# Minibinder design against a Sneathiella DUF1801 domain-containing protein

The target is a DUF1801 domain-containing protein from Sneathiella.

Target sequence: MPQYQIENLDIAALYQSYPQNVRHQLLSIRHTIFELSDSSDEIGDIHETLKWGYPSYETKRPKTGTPIRLQWLPKKSQYGVFVHCQTDLIARFRQDHPEQEVDKNRGILFSEKADCPKETIQNFLYQALTYHKSKDNHLSLK

Starting binder: MSERSEREREKEAAIRALARQILTLFQQLIDLIHNGLLKNPEEEERLEKQLQELFERYRRAVKQ

Predicted complex (target, then binder):
């Protein structure tokens, strides 16, 4: 049964242009983003777009989280999962995973040939996809 | 007059058919990666080669 089809040929072309392991890992992360939305009432629908030359994943109807970008970084021989630098998502991630390389406050980095740790990334993706719900609930302050 | 219009419609239809073939085959790659049975790098490579050939045909058709 086809799940989470890419409907934009430019996005498919972009993923096709990546090295094999990068494509494999980023498509696996992409799938997890959609699965999290399907399995959680806390996450809005996933809208896949191309932003600034990168696949971008946003929540809509309702908007529950912050956009996630999936990027190959050929000059660094890396790939990564990126979020807006004004969020505290990378700071929180660094506290839980101090050995993992990050890009300042905006991204988690992996070597082109490395697998991304599935459960670690799933937890990060969930936090990003619920970023505005969890902050709103906390800020409503009891 | 109308023959040129018909050739342009046929070219556009062929380009759309290639685009659909690409997206269908790309879905097979996504399914292979996600279904996660045994990792199957030979089948991934086969699909990736087929996709490369289809994308090359697509780009040529668009340039005509």
């Amino acid at each position: 049964m086809p799940q989470y089809q890419i409907e934009n040929l430019d996005i498919a072309a972009l993923y096709q242009s990546y090295p094999q392991n990068v494509r494999h890992q980023l498509l696996s992360i992409r799938h997890t983003i959609f699965e999290l939305s399907d399995s959680s009432d806390e996450i809005g629908d996933i809208h896949e777009t191309l932003k600034w030359g990168y696949p971008s994943y946003e929540t809509k109807r309702p908007k529950t989280g912050t956009p996630i970008r999936l990027q190959w970084l050929p000059k660094k021989s890396q790939y990564g999962v990126f979020v807006h630098c004004q969020t505290d998502l990378i700071a929180r991630f660094r506290q839980d995973h101090p050995e993992q390389e990050v890009d300042k406050n905006r991204g988690i980095l992996f070597s082109e040939k490395a697998d991304c740790p599935k459960e670690t990334i799933q937890n990060f993706l969930y936090q990003a996809l619920t970023y505005h719900k969890s902050k709103d609930n906390h800020l409503s302050l009891k | 007059m109308s023959e040129r219009s018909e050739r342009e419609r046929e070219k556009e239809a062929a380009i759309r058919a290639l685009a659909r073939q690409i997206l269908t085959l790309f879905q097979q790659l996504i399914d292979l990666i996600h279904n996660g049975l045994l990792k199957n790098p030979e089948e991934e490579e086969r699909l990736e080669k087929q996709l490369q050939e289809l994308f090359e045909r697509y780009r040529r058709a668009v340039k005509q």

All structures and binding outcomes here are predictions, with no measured affinities behind them.

## Phe26Leu and Glu48Gln

With Phe26Leu and Glu48Gln, predicted affinity falls sharply against the reference, the best design so far, which here is the starting binder. On the binder's first helix, Phe26 lies against target Ile6, Ala12, Tyr15, Gln16 and Leu27, whereas leucine reaches only Ile6 and Ala12. On the second helix, neutral Gln48 gives up a salt bridge to target Arg23, although binder Glu44 forms one instead. Either the smaller side chain or the lost charge could be responsible.

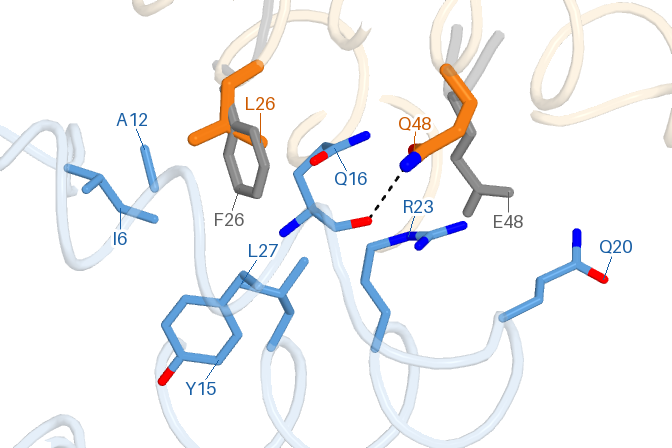
Phe26Leu and Glu48Gln are shown with target Ile6, Tyr15, Arg23 and Leu27, with old side chains in gray, new ones in orange and target residues in blue. Throughout, dashed lines are the polar contacts of just the one model drawn; the text follows the consensus of the predictions, so the two can differ.

## Leu23Ile, Phe26Leu, Glu48Phe and Leu51Tyr

The candidate carrying Leu23Ile, Phe26Leu, Glu48Phe and Leu51Tyr comes out far behind in the prediction. No reliable binding arrangement emerges, so its contacts cannot be read. In the reference, binder Leu23 rests on target Ile6 and Leu9, and Leu51 grazes target Gln16. Altering these while removing the ring at 26 and the acid at 48 may disturb too much of the interface.

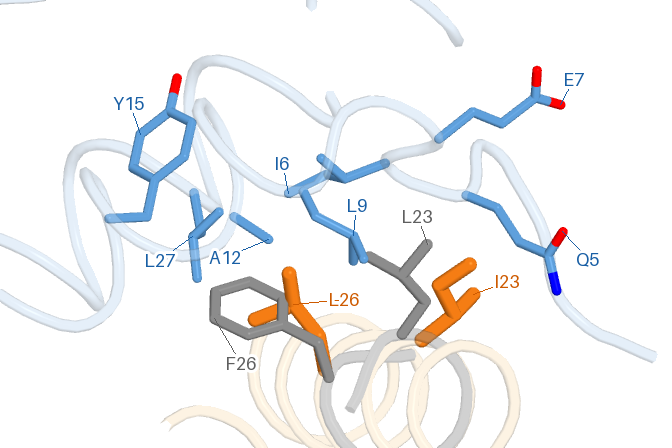
Phe26Leu and Leu23Ile are drawn with target Ile6, Glu7, Leu9 and Tyr15.

## Phe26Met, Gln27Phe, Asp31Trp and His34Ser

Together, Phe26Met, Gln27Phe, Asp31Trp and His34Ser underperform badly in silico. Binder Met26 misses target Tyr15 and Leu27, and Phe27 cannot make glutamine's side-chain hydrogen bond to the backbone of target Gln3. Binder Ser34 stays bonded to target His31, while Trp31 finds no stable partner. The added aromatic bulk apparently does not repay the losses.

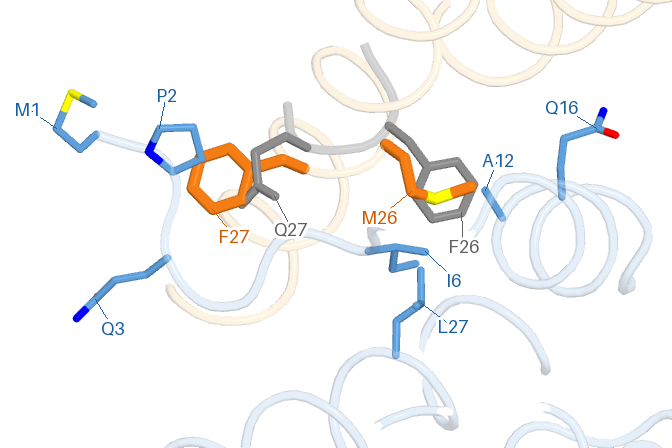
Phe26Met and Gln27Phe appear beside target Pro2, Gln3, Ile6 and Leu27.

## Phe26Ile, Ile33Ala, Glu44Asp and Phe55Ile

Predicted affinity falls steeply with Phe26Ile, Ile33Ala, Glu44Asp and Phe55Ile, and the model cannot place the binder with confidence. Every replacement shrinks an interface side chain. In the reference, binder Ile33 and Glu44 meet target His24, and Phe55 covers target Leu9, Ala12, Ala13 and Gln16. The combined loss of surface is a plausible cause.

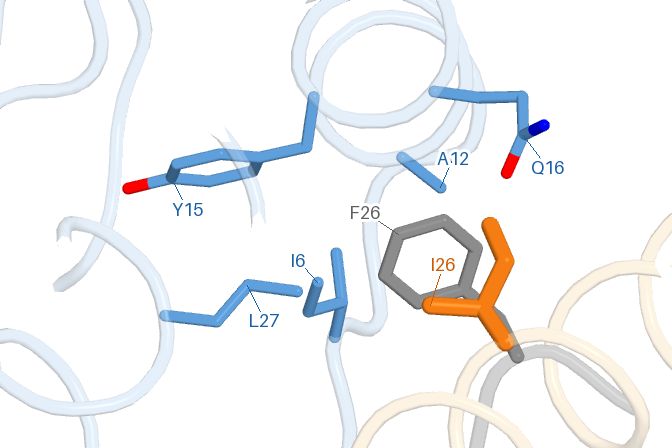
Phe26Ile is shown among target Ile6, Ala12, Tyr15, Gln16 and Leu27.

## Ala19Trp, Ile22Met, Ile33Tyr and Glu48Tyr

Ala19Trp, Ile22Met, Ile33Tyr and Glu48Tyr leave this candidate behind in the prediction. Binder Trp19 gains contact with target Leu9 as Met22 loses it. Binder Tyr33 hydrogen-bonds to target His24 but leaves Leu27, and Tyr48 lies against target Gln16 and Arg23 with no charge to offer. Binder Glu44 and Glu45 take over the pairing with Arg23, so weaker packing elsewhere may matter: binder Ile30 parts from target Ile6, and His34 from target His31.

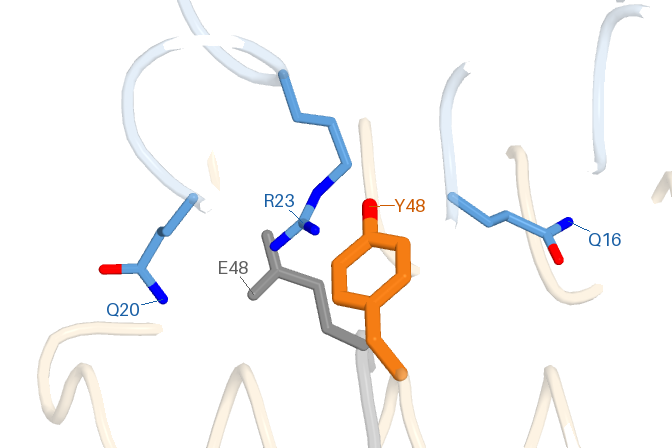
Glu48Tyr is drawn with target Gln16, Gln20 and Arg23.

## Gln27Ile and Leu29Pro

The pair Gln27Ile and Leu29Pro underperforms by a wide margin in silico. Binder Ile27 still touches target Gln5 but loses Pro2 and the hydrogen bond to the Gln3 backbone. Proline has no amide hydrogen to sustain a helix, so Pro29 probably distorts the binder's first one. Consistent with that, nearby Ile30 and Ile33 lose target Ile6 and Leu27, respectively.

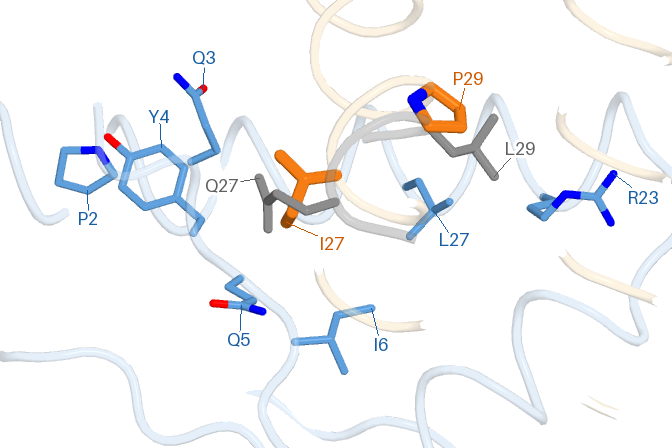
Gln27Ile and Leu29Pro appear with target Pro2, Gln3, Gln5, Arg23 and Leu27.

## Asp31Tyr, Leu38Phe, Phe55Leu and Ala61Val

When Asp31Tyr, Leu38Phe, Phe55Leu and Ala61Val are combined, predicted affinity falls. Of these binder positions, only 55 engages the target steadily, and leucine there keeps target Ala13 and Gln16 but misses Leu9 and Ala12. Binder Phe26 and Ile33 also slip off target Leu27. The cost could lie in that wider loosening as easily as in the smaller side chain.

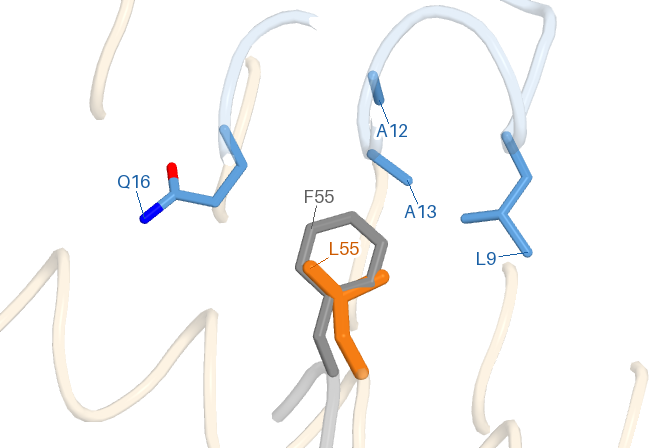
Phe55Leu is shown against target Leu9, Ala12, Ala13 and Gln16.

## Ala19Leu, Asp31Val, Ile33Val and Gln52Arg

A candidate with Ala19Leu, Asp31Val, Ile33Val and Gln52Arg comes out far behind in the prediction. The contacts do little to explain this: binder Leu19 gains packing on target Leu9, Val33 keeps target His24 and Leu27, and Val31 and Arg52 only brush the target. Binder Gln27 shifts from target Pro2 toward Gln3. Valine's poor helix propensity is one possible factor.

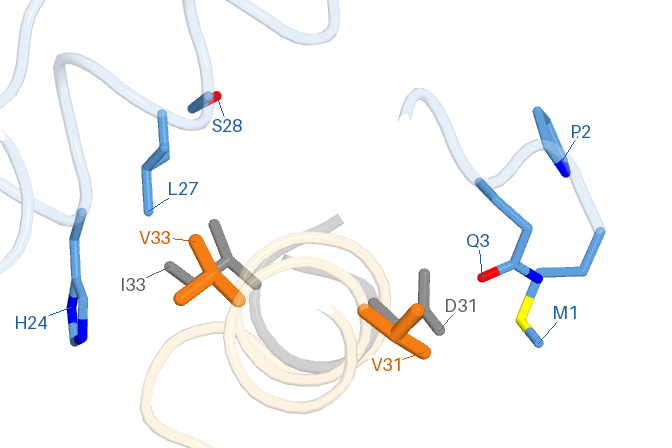
Ile33Val and Asp31Val are drawn with target Pro2, Gln3, His24 and Leu27.

## Ile33Ala, Glu48Ser, Phe55Leu and Lys63Ala

Ile33Ala, Glu48Ser, Phe55Leu and Lys63Ala underperform heavily in silico, giving no dependable model of the complex. Binder Lys63 has no steady contact to lose, but the other replacements trim side chains that face target Leu27, Arg23 and Leu9. Weakening both helices at once may leave too little to hold the binder in place.

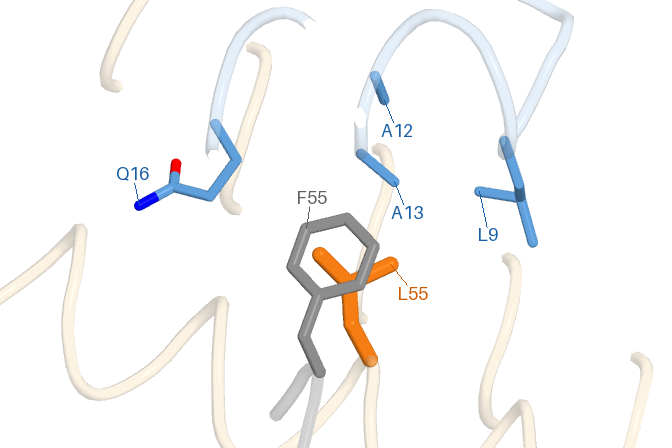
Phe55Leu appears with target Leu9, Ala12, Ala13 and Gln16.

## Gln27Asn and Glu44Met

With Gln27Asn and Glu44Met, predicted affinity rises, and this candidate becomes the reference. Binder Asn27 keeps its packing on target Pro2 and Gln5, while its backbone hydrogen-bond partner changes from target Gln3 to Ile6. Binder Met44 rests on target His24, and Glu48 takes over the hydrogen bond to that histidine while keeping its salt bridge to Arg23. Binder Asp31 also reaches target Pro2. The shorter amide may fit the target's N-terminal loop better, but neither replacement is tested alone.

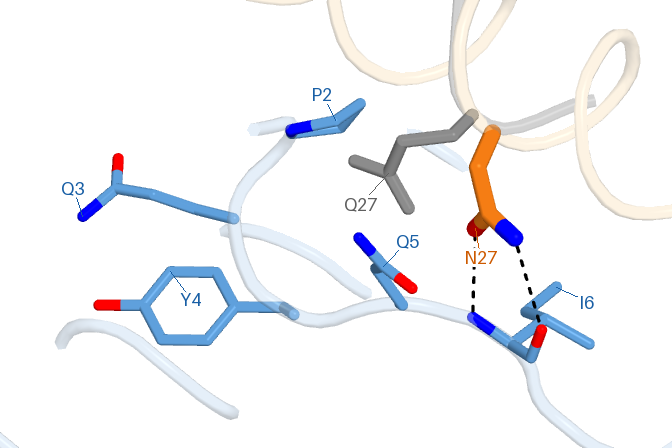
Gln27Asn is shown beside the target loop from Pro2 to Ile6.

## Ile22Trp, Asp31Ile, Glu48Gln and Tyr58Phe

Adding Ile22Trp, Asp31Ile, Glu48Gln and Tyr58Phe puts the candidate far behind the new reference in the prediction. Binder Trp22 spreads from target Leu9 onto Ala12, Ala13 and Gln16, perhaps crowding its neighbors, since Phe55 loses Leu9 and Phe58 hardly reaches it. Binder Ile31 touches target Gln3 in place of Pro2, and Gln48 offers target Arg23 a hydrogen bond in place of a salt bridge. Broader contact from a single residue does not ensure a better interface.

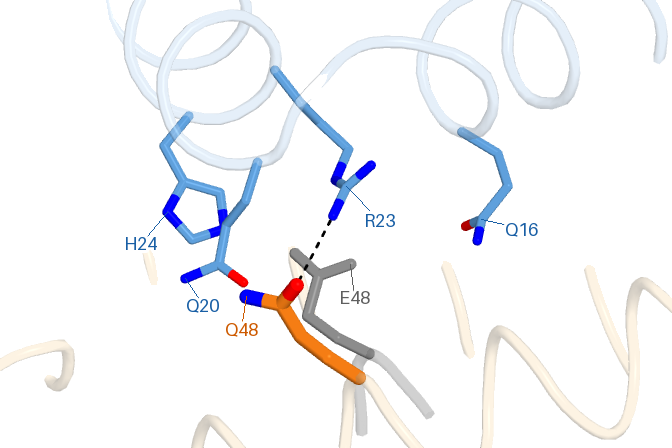
Glu48Gln is drawn with target Gln16, Gln20, Arg23 and His24.

## Ala19Ile, Leu23Lys, Phe26Met and Glu45His

Predicted affinity falls a long way with Ala19Ile, Leu23Lys, Phe26Met and Glu45His. Binder Lys23 forms a salt bridge with target Glu7 but abandons Ile6 and Leu9, and Met26 retains only target Ala12 and Gln16. Binder Ile19 adds packing on Leu9, while His45 drops a hydrogen bond to target Gln20. The new charge pair seems a poor exchange for hydrophobic cover around target Ile6.

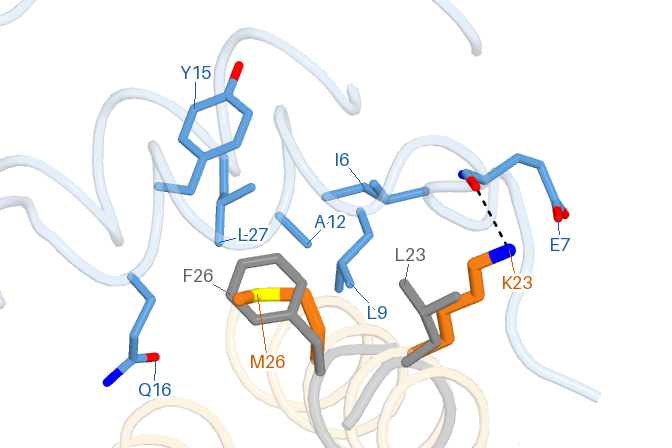
Phe26Met and Leu23Lys appear with target Ile6, Glu7, Leu9 and Gln16.

## Glu6Gly and Ile33Ala

The Glu6Gly and Ile33Ala candidate underperforms in silico. Binder Ala33 keeps target His24 but is too short for Leu27, although binder Leu29 now packs against target Arg23 and Leu27. Binder position 6 has no steady target contact, yet glycine there could destabilize the helix, so the loss cannot be assigned to alanine alone.

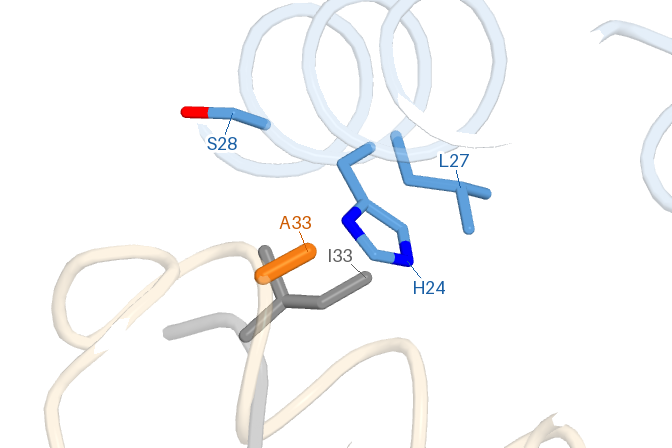
Ile33Ala is shown with target His24, Leu27 and Ser28.

## Ile33Leu, Met44Glu, Glu48Asp and Phe55Leu

Ile33Leu, Met44Glu, Glu48Asp and Phe55Leu come out about level in the prediction, and the reference stays. Binder Leu33 loses target Leu27, and Leu55 loses target Leu9 and Ala12. Meanwhile, binder Glu44 and Asp48 both form salt bridges with target Arg23, with hydrogen bonds to Gln16, Gln20 and His24 between them. This polar network may offset the thinner packing.

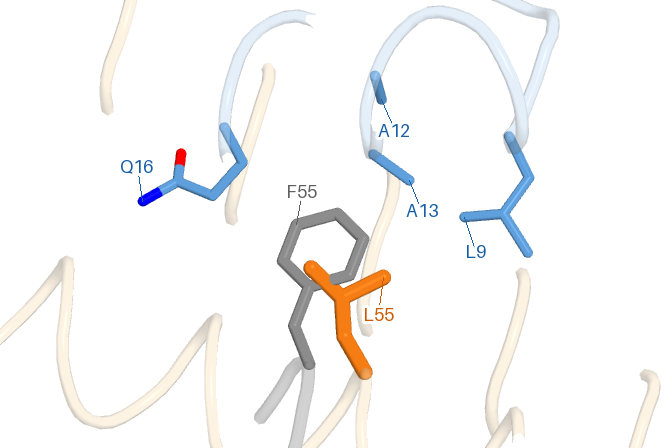
Phe55Leu is drawn beside target Leu9, Ala12, Ala13 and Gln16.

## Ile22Met, Ile33Val, Glu45Phe and Tyr58Arg

Under Ile22Met, Ile33Val, Glu45Phe and Tyr58Arg, predicted affinity falls. Binder Met22 and Arg58 still touch target Leu9, and Val33 even adds target Ser28. However, binder Phe45 forfeits the hydrogen bond to target Gln20, and Phe55 comes off Leu9. A charged arginine may also be poor cover for that leucine, though no single cause stands out.

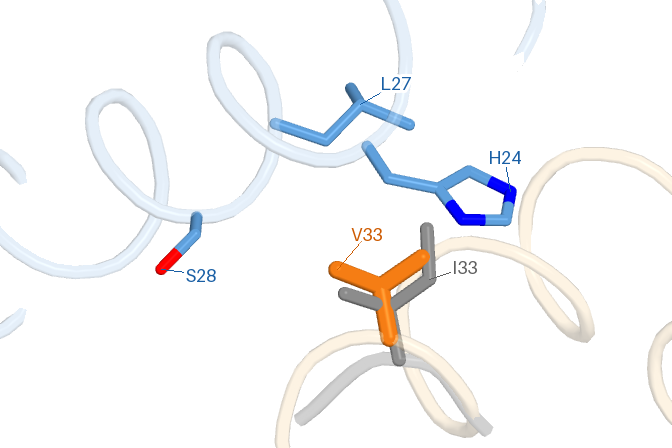
Ile33Val appears with target His24, Leu27 and Ser28.

## Leu29Tyr, Ile30Met, Asp31His and His34Val

The candidate with Leu29Tyr, Ile30Met, Asp31His and His34Val outperforms the reference in silico and takes its place. Where binder Leu29 only skims target Arg23 and His24, tyrosine hydrogen-bonds to both and lies against the arginine. Binder Met30 keeps target Ile6 and Leu27 and extends to Arg30, while the binder's new His31 stays on target Pro2. Binder Val34 trades a hydrogen bond to target His31 for packing on Leu27, which Ile33 relinquishes. Polar groups facing polar residues, with nonpolar ones around Leu27, plausibly explain the shared gain.

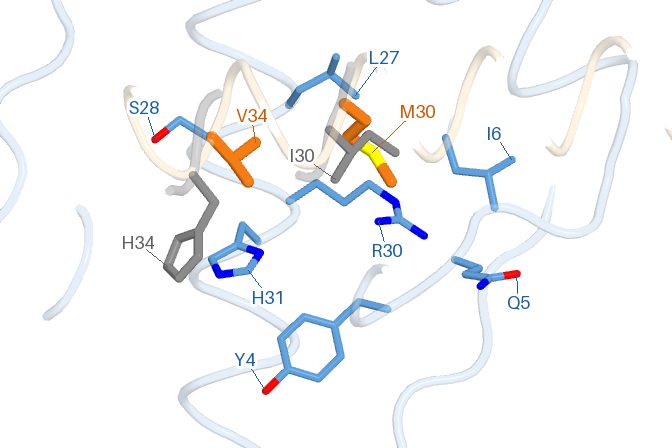
Ile30Met and His34Val are shown with target Ile6, Leu27, Arg30 and His31.

## Glu12Met and Gln21Glu

Predicted affinity holds about steady with Glu12Met and Gln21Glu, so neither is carried forward. Both positions lie on the binder's first helix and make no lasting target contact before or after, which fits the lack of effect.

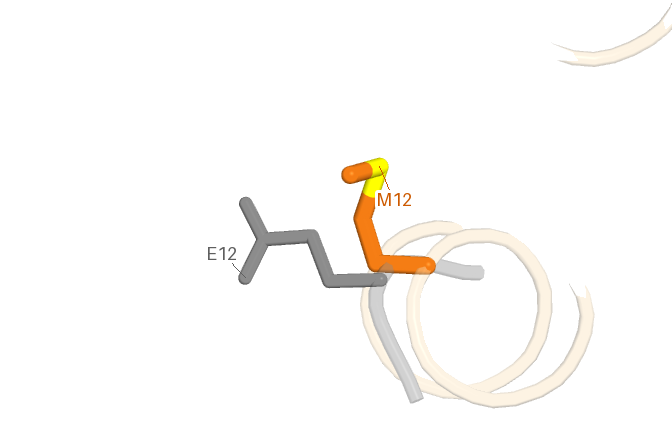
Glu12Met is shown with no target residue close enough to draw.

## Ala19Lys and Phe55Ile

Ala19Lys and Phe55Ile perform about as well as the reference in silico and are not kept. Binder Ile55 holds target Ala13 and Gln16 but loses Leu9 and Ala12. Binder Lys19 now reaches Leu9, presumably through its aliphatic stem, and Phe26 regains target Tyr15. These gains may compensate, and the ring at 55 appears dispensable in this setting.

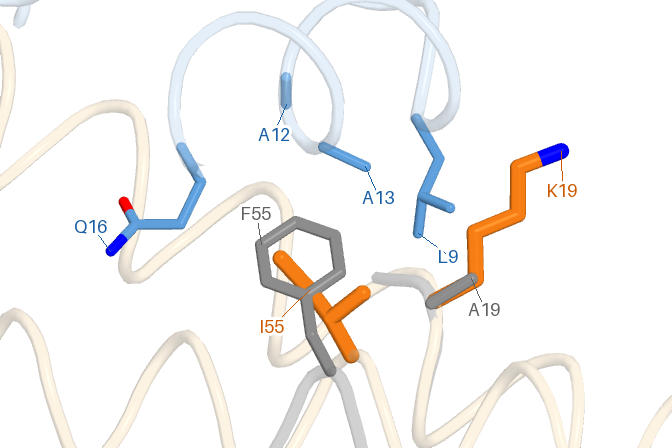
Phe55Ile and Ala19Lys are drawn with target Leu9, Ala12, Ala13 and Gln16.

## Glu56Ala and Tyr58His

With Glu56Ala and Tyr58His, the candidate comes out roughly even in the prediction, leaving the reference unchanged. Binder position 56 has no steady target contact, and His58 lies against target Leu9 as tyrosine does. A smaller polar ring seems sufficient here.

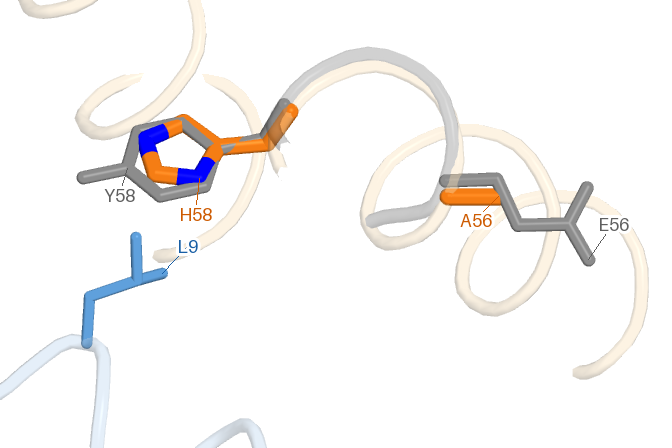
Tyr58His and Glu56Ala appear with target Leu9.

## The resulting design

The best design carries Gln27Asn, Leu29Tyr, Ile30Met, Asp31His, His34Val and Glu44Met. It comes out far ahead of the starting binder in the prediction, with a confidently modelled interface.

Final binder: MSERSEREREKEAAIRALARQILTLFNQYMHLIVNGLLKNPEEMERLEKQLQELFERYRRAVKQ

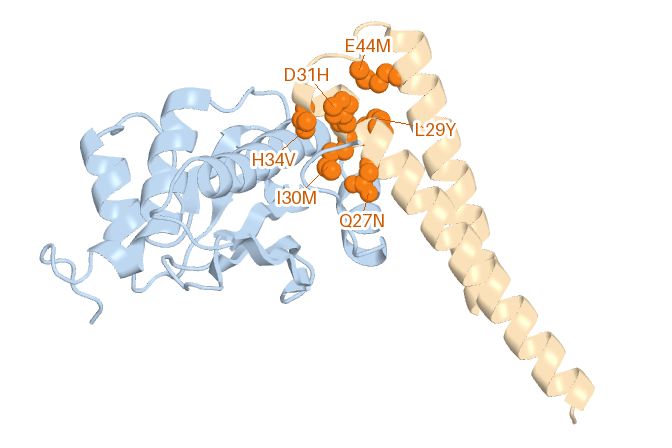
The whole final complex shows the target in pale blue, the binder in pale orange and the side chains that differ from the start as orange spheres.

## What this target wants from a binder

The predictions favor hydrophobic cover over target Ile6, Leu9 and Ala12, supplied by binder Ile22, Leu23, Phe26, Phe55 and Tyr58. Phe26 has the strongest case for keeping: every candidate that replaces it falls far behind, although each carries other replacements too. Candidates altering 22 or 23 also trail. Position 55 can accept leucine or isoleucine when other contacts are gained, and 58 can accept histidine.

Around target Gln20, Arg23 and His24, the predictions favor an acid at binder position 48 and a hydrogen-bonding tyrosine at 29, with methionine at 44 resting on His24. The target's N-terminal loop appears to suit a short amide at binder 27 that can bond to its backbone. Toward target Leu27 and His31, the favored binder residues are nonpolar Met30 and Val34, with isoleucine or perhaps leucine at 33 against His24.

The computed results argue against neutralizing position 48, shortening 33 to alanine or valine, and putting proline or glycine in the first helix. They also discourage shrinking several interface side chains together without new contacts, or adding bulky hydrophobic residues where no target surface meets them. Since replacements are always tested in groups, these preferences remain inferences about predicted binding.